# Side-chain substitutions in a minibinder against a DUF4238 protein

The target was a DUF4238 domain-containing protein from Enterobacterales.

Target sequence: MEIKLIKYWKVELFDAPRSNSVISGIISCEERRPFFTGYSNSQFDLRKAVLEGEKFITLFCEPDSLKTRSVRISRVNEFRCTPIYESDNTFQEAAKPLMKWLAENVHPHHQAIVTSSHAELLESQIVAKTDEFLKG

Starting minibinder: GVIRISVSGGYLTIRFRPRGESTSLRIRVRIDPSDRRPASVRFTLDRERKTLIIEVKMKSGSVVTMVLRNYDRFLTRRQIDFFERAARQ

In silico complex, binder last:
Amino acid sequence: MEIKLIKYWKVELFDAPRSNSVISGIISCEERRPFFTGYSNSQFDLRKAVLEGEKFITLFCEPDSLKTRSVRISRVNEFRCTPIYESDNTFQEAAKPLMKWLAENVHPHHQAIVTSSHAELLESQIVAKTDEFLKG
Amino acid sequence: GVIRISVSGGYLTIRFRPRGESTSLRIRVRIDPSDRRPASVRFTLDRERKTLIIEVKMKSGSVVTMVLRNYDRFLTRRQIDFFERAARQ
């Protein structure tokens, strides 16, 4: 069962492109990095802010921080507001660095057993497998 | 004029050609390669501020907003008329 809850919003702010204007009939913001990346607990609406004449955007500097920064809206020519969802598989993401290390550094008969305070690297000598005793 | 929206090569491209012009106006926005499905485009033209706002909503929930200030310096009258009609949606 998948639950897609929005954890926070990532907001990327872009200024004007330097000289890739409408000379060829193209308006483009390609090949630019954001001059600021910030975070919000809600979906920020730049269109509304511009139409209402707001002068500043205030964003959190990091997803888990109370530190904020204010940016002049007149400096912003493009923004991207992206929902960041809670991960359905945080264990998998935590395990990947260890799995990568095992794949790169040990022979295929090694296994790691990990607890909150202990980890062992083991080499299998004899292996047996069956499905016949499993319950859902 | 007809508005065409396409996605290719990590870019979303909005193309249109106002009636009576031989050249298409293209607006290109860099997008995340994993977020390639637009859901809607909204145009807002504010004559008092001479500002054209283009808002692209992706099906993923991402929103890209472009703010084109002083549009009368680089858009033709026909392009402006087109955006005025498009903004009435």
């Amino acid at each position: 069962m998948e639950i897609k809850l929005i954890k926070y919003w990532k907001v990327e702010l872009f200024d004007a492109p330097r000289s890739n204007s409408v000379i060829s009939g193209i308006i483009s913001c390609e090949e630019r990095r954001p001059f600021f990346t910030g975070y919000s607990n809600s979906q920020f609406d730049l269109r509304k802010a511009v139409l209402e004449g707001e002068k500043f955007i205030t964003l959190f500097c990091e997803p888990d921080s109370l530190k904020t920064r204010s940016v002049r809206i007149s400096r912003v020519n493009e923004f991207r507001c992206t929902p960041i969802y809670e991960s359905d598989n945080t264990f998998q993401e935590a395990a990947k660095p260890l799995m990568k290390w095992l794949a790169e550094n040990v022979h295929p008969h090694h296994q790691a057993i990990v607890t909150s305070s202990h980890a062992e690297l083991l080499e299998s000598q004899i292996v047996a497998k069956t499905d016949e005793f499993l319950k859902g | 004029g007809v508005i065409r929206i396409s996605v290719s090569g990590g870019y979303l491209t909005i193309r249109f050609r106002p009636r009576g012009e031989s050249t298409s106006l293209r607006i290109r926005v860099r997008i995340d390669p994993s977020d390639r499905r637009p859901a809607s485009v909204r145009f807002t033209l504010d004559r008092e501020r001479k500002t054209l706002i283009i808002e692209v909503k992706m099906k993923s929930g991402s929103v890209v907003t472009m703010v084109l200030r002083n549009y009368d310096r680089f858009l033709t009258r026909r392009q402006i008329d087109f955006f005025e009609r498009a903004a009435r949606q």

All structures and binding effects described here were computed predictions, and experiments might show otherwise.

(1) With T23->V, L25->Q and R26->Q in the binder, predicted affinity held about level, and the starting design remained the current lead. L25 had rested against target G25 and I27, whereas Q25, like V23, found no steady partner. The backbone hydrogen bonds from R26 to target G25 and I27 also disappeared, suggesting that this strand pairing contributed little.

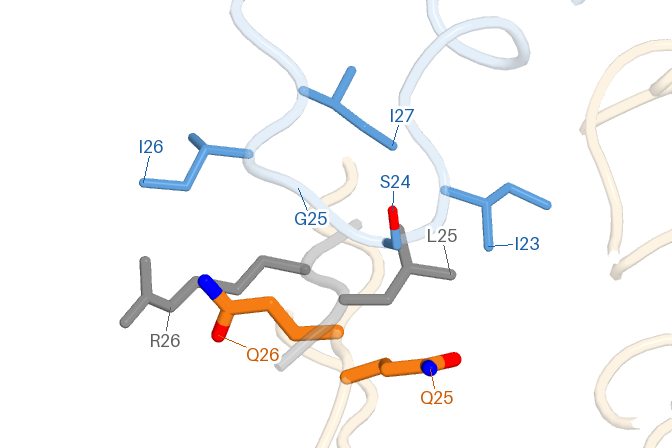
Binder R26->Q and L25->Q beside target G25, I26 and I27, with old side chains in gray, new ones in orange and target residues in blue. Here and below, any dashes link polar atoms that lie close in one sampled model; only those that persist from model to model count as bonds in the text.

(2) For the Y11->W, R30->Y and S62->D variant, predicted affinity fell relative to the current lead. The ring at binder position 11 moved from target E30 to S28, Y30 preserved a backbone hydrogen bond to target R80, and D62 settled against target T82. These modest changes did not explain the decline.

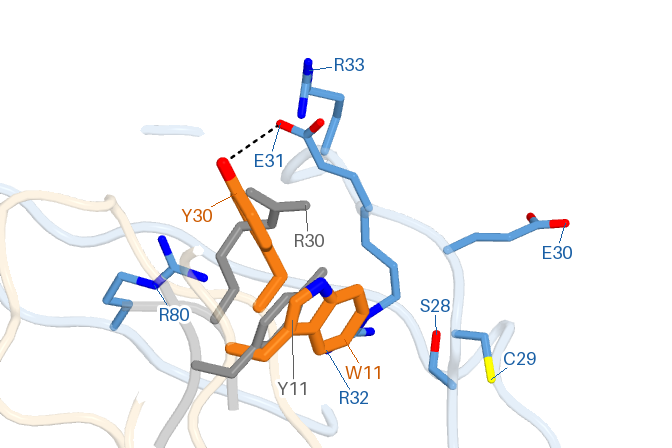
Binder R30->Y and Y11->W near target S28, E30 and R80.

(3) The M66->P variant was dropped, as it was predicted to bind worse. Methionine had lain against target E78, which proline only grazed. Proline lacks an amide hydrogen and fits β-strands poorly, so it may have strained the binder's sixth strand, where both neighbouring residues paired with the target backbone.

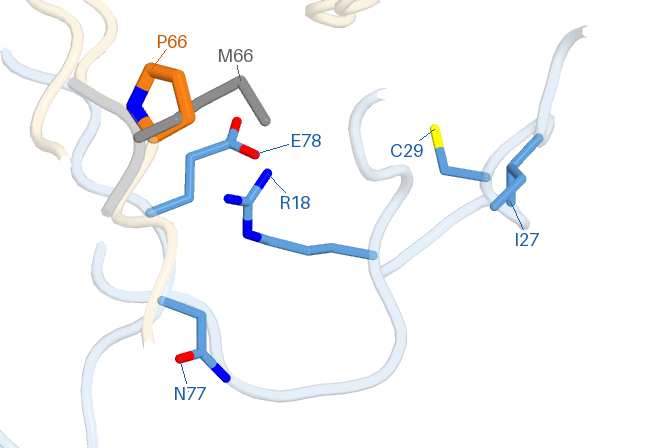
Binder M66->P beside target N77 and E78.

(4) As a result of R69->L, predicted affinity decreased sharply. R69, on the sixth strand, had formed hydrogen bonds to the backbone of target I73, S74 and V76, and without it the binder could not be placed reliably. A leucine side chain cannot donate hydrogen bonds to carbonyls, so an anchor was probably lost.

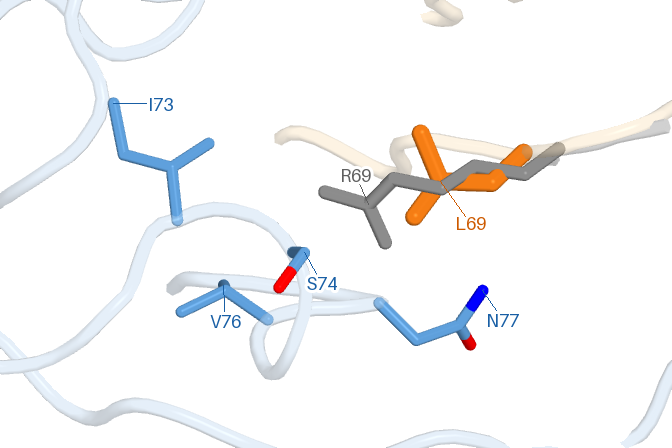
Binder R69->L beside target I73, S74, V76 and N77.

(5) For the R30->Q, R42->P and R69->K variant, modelled affinity fell steeply, and no dependable binding geometry emerged. Lysine retained the charge of R69 but perhaps could not bridge the same target carbonyls. Proline might equally have distorted the fourth strand, where R42 had touched target R47. The three effects could not be separated.

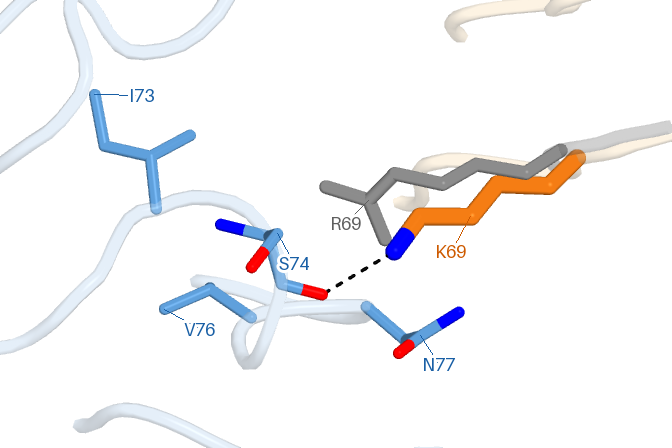
Binder R69->K with target I73, S74, V76 and N77.

(6) The L25->F, V67->E and R69->K variant was discarded, with far weaker predicted binding and an uncertain placement on the target. Besides altering R69 again, it put a charge where V67 had made nonpolar contact with target L46. Burying a carboxylate there could be costly, although that substitution was not tested alone.

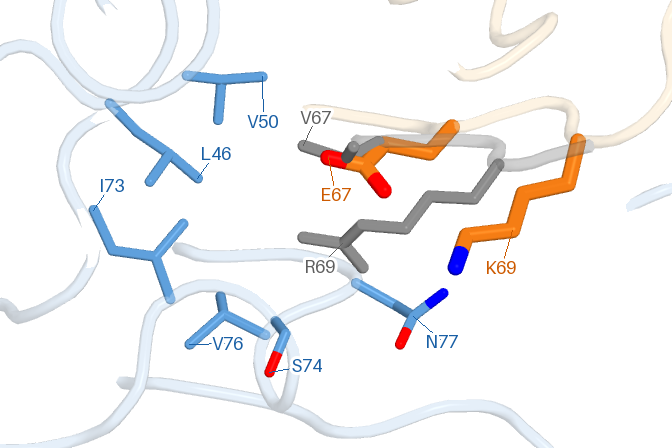
Binder R69->K and V67->E, superimposed on the current lead's pose, near target L46, S74 and N77.

(7) After F74->V, computed affinity was essentially unchanged. In this binder loop, phenylalanine had contacted target V22, and valine met target I23 instead. One hydrophobic contact apparently replaced another, and the accompanying loss of backbone hydrogen bonds to target I27 had no evident cost. The current lead kept F74.

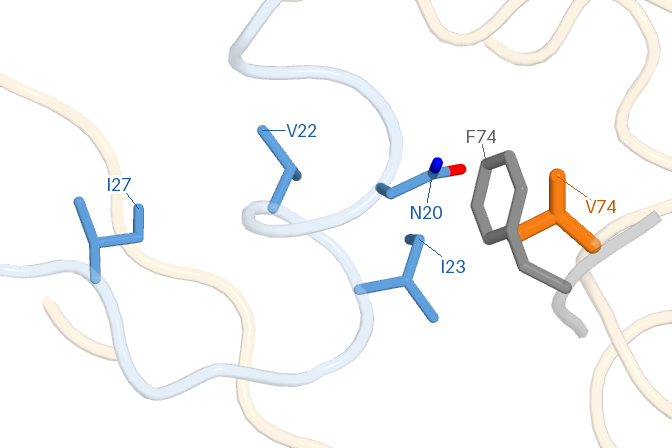
Binder F74->V near target V22, I23 and I27.

(8) For the S62->E, V63->T and V64->I variant, predicted affinity fell far below that of the current lead. V63 had paired with the backbone of target C81, and V64 had lain against target E78 and R80. Added charge, polarity or bulk may have disturbed the sixth strand's fit, but without a reliable complex the cause remained unclear.

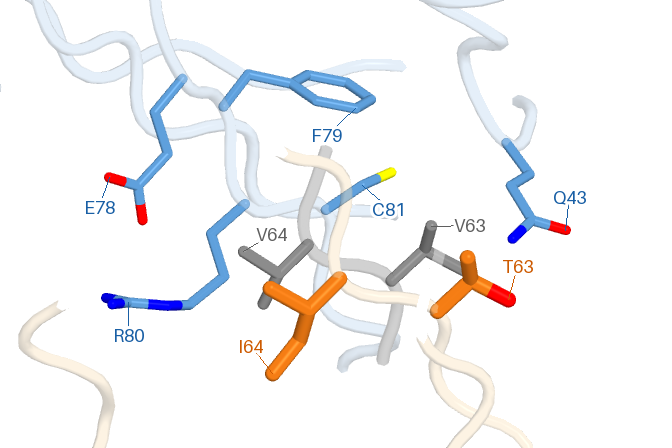
Binder V63->T and V64->I, superimposed on the current lead's pose, beside target E78, R80 and C81.

(9) The F74->Y variant brought neither gain nor loss in predicted binding and was not retained. Tyrosine rested on target V22 as phenylalanine had, and its hydroxyl found no hydrogen-bond partner on the target. Together with the valine result, this suggested a tolerant position.

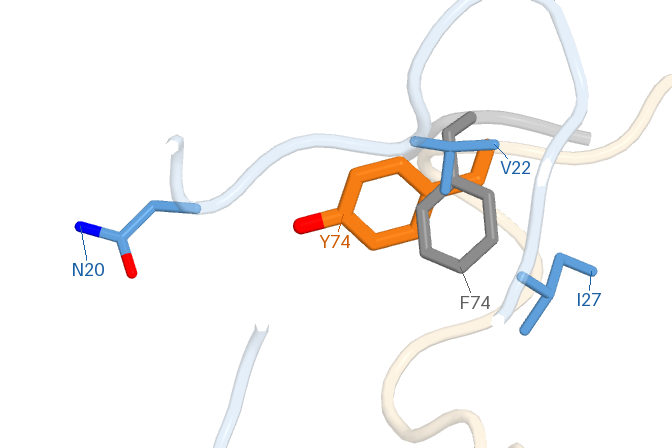
Binder F74->Y near target N20, V22 and I27.

(10) With M66->F, expected affinity held steady, leaving the current lead unchanged. The ring maintained contact with target E78 and reached target S28, while the binder's third strand lost contacts with target G25 and I27. Unlike proline, phenylalanine suits a β-strand, which may explain why it was tolerated.

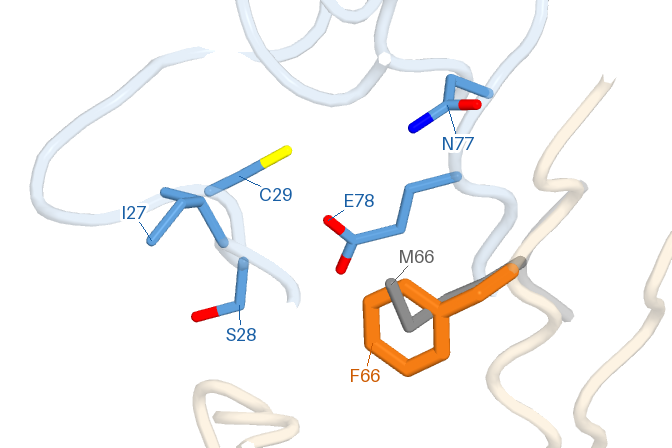
Binder M66->F near target S28 and E78.

(11) For the Y11->D, L25->A and I53->L variant, predicted affinity rose, and it became the current lead. D11 gave up the contact with target E30, A25 left target G25 and I27, and L53 retained target L51 while releasing R47 and V50. Elsewhere, binder F16 and I27 met target I23, and binder R49 gained a hydrogen bond to the backbone of target E52. The benefit may have come from this rearrangement, though no single substitution could be credited.

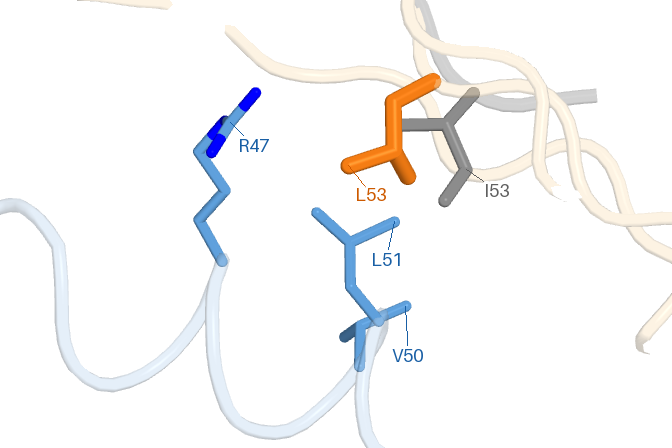
Binder I53->L against target R47, V50 and L51.

(12) The D11->G, R28->L and R49->N variant was rejected, being predicted to bind far worse. D11 and R28 had only brushed the target, but R49 had reached from a loop to hydrogen-bond with the backbone of target L51 and E52. The shorter asparagine made no lasting contact, and the salt bridge from binder E55 to target R47 also vanished. These losses were plausible causes, although glycine might also have loosened the second strand.

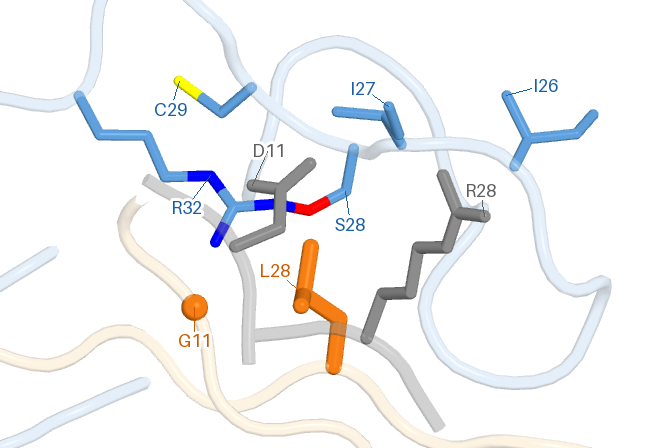
Binder R28->L and D11->G near target I26, I27, S28 and C29.

(13) As a result of T44->D, predicted affinity decreased greatly. On the fourth strand, threonine had hydrogen-bonded to target R47 and touched target L51. Aspartate kept both partners and even formed a salt bridge with the arginine, but binder E55 stopped packing against it, and contacts with target I23 were lost. The cost of desolvating a carboxylate beside a leucine may have outweighed the new charge pair.

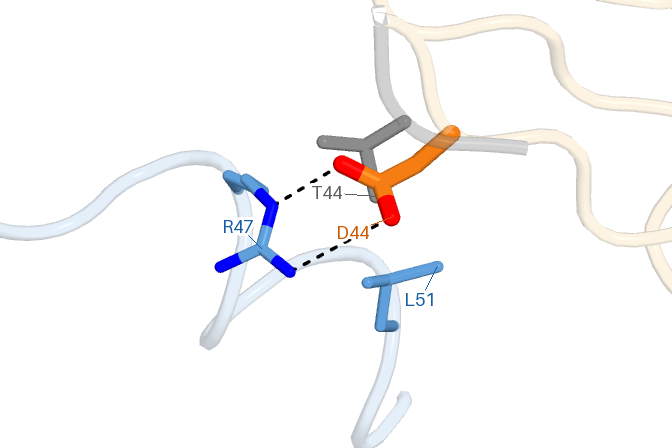
Binder T44->D beside target R47 and L51.

(14) For the D46->E variant, modelled affinity rose, and the substitution joined the current lead. Aspartate, also on the fourth strand, had scarcely reached target L51, whereas glutamate packed against it. With the charge unchanged, the extra methylene probably helped by covering more of this hydrophobic helix residue.

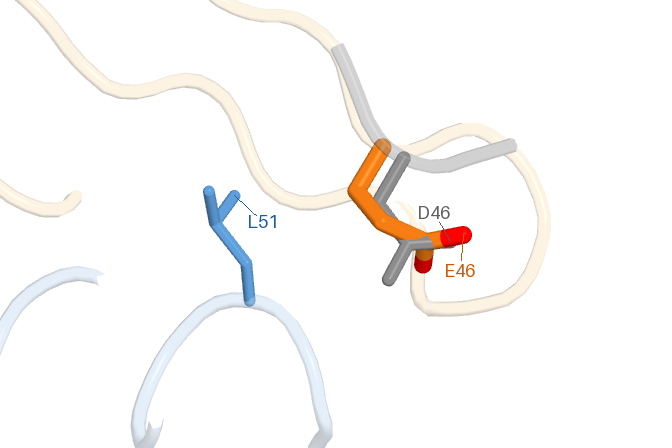
Binder D46->E beside target L51.

(15) The R26->L, T44->D and T65->L variant was set aside for weaker predicted binding. L65 preserved the backbone pairing with target F79 and added contact with target R47, while L26 lost the packing on target I26. D44 again formed a salt bridge with target R47 and, given its effect alone, was the likeliest liability.

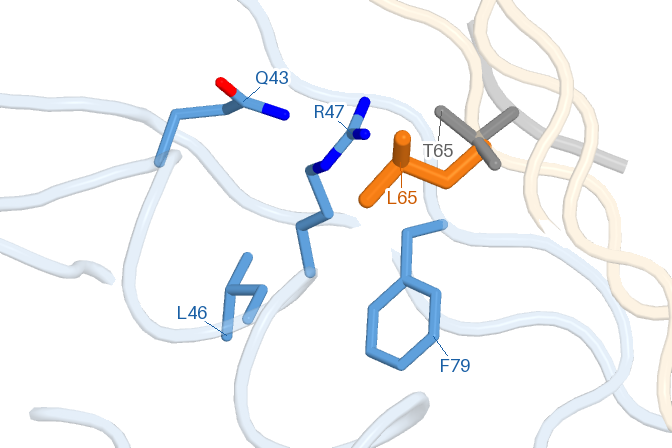
Binder T65->L near target L46, R47 and F79.

(16) Following A25->L, R26->Y and V63->S, predicted affinity decreased, and the current lead stood. L25 contacted target V22, Y26 restored the backbone hydrogen bonds to target G25 and I27, and S63 stayed paired with target C81. However, binder E55 lost its salt bridge to target R47. That loss, or serine's weaker preference for strands, may have outweighed the recovered pairing.

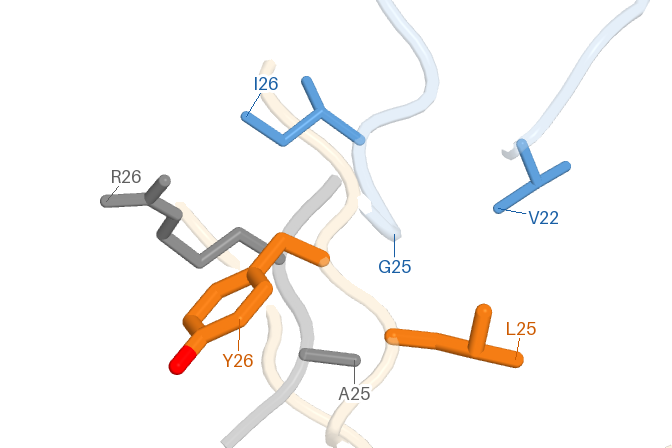
Binder R26->Y and A25->L near target V22, G25 and I26.

The best design overall was variant 14, which carried Y11->D, L25->A, D46->E and I53->L. It was predicted to bind far better than the starting design, with a confidently modelled interface.

Final sequence: GVIRISVSGGDLTIRFRPRGESTSARIRVRIDPSDRRPASVRFTLERERKTLLIEVKMKSGSVVTMVLRNYDRFLTRRQIDFFERAARQ

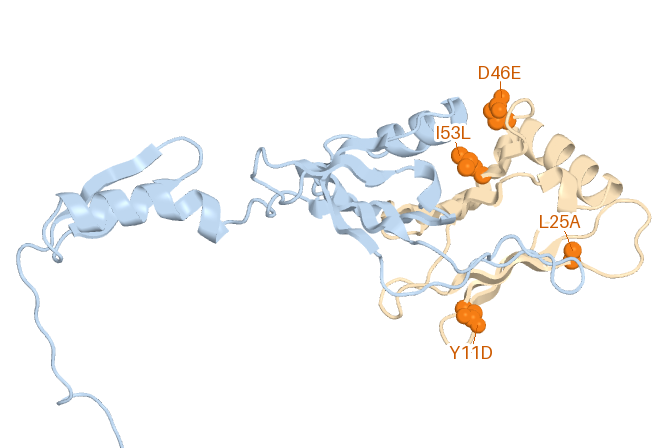
The final complex, with the target in pale blue, the binder in pale orange and side chains that differ from the start as orange spheres.

Overall, the predictions favored a binder whose sixth strand paired through V63, T65 and V67 with target C81, F79 and N77. That segment appeared to need uncharged, strand-forming side chains, followed by arginine at 69 to hydrogen-bond with the backbone of target I73 and V76. Around target R47, L51 and E52, the favored binder residues were a neutral threonine at 44 and the longer acid, glutamate, at 46. Arginine at 49, leucine at 53 and glutamate at 55 had less direct support, as did smaller residues at 11 and 25. Binder position 74 accepted valine or either aromatic residue tried.

The predictions disfavored proline at binder position 66, aspartate at 44 and every variant that replaced R69. Variants with polar residues at 63 or 67 also fared poorly, though always alongside other substitutions. Backbone pairing with target G25 and I27 appeared dispensable, and an added salt bridge did not by itself ensure stronger predicted binding.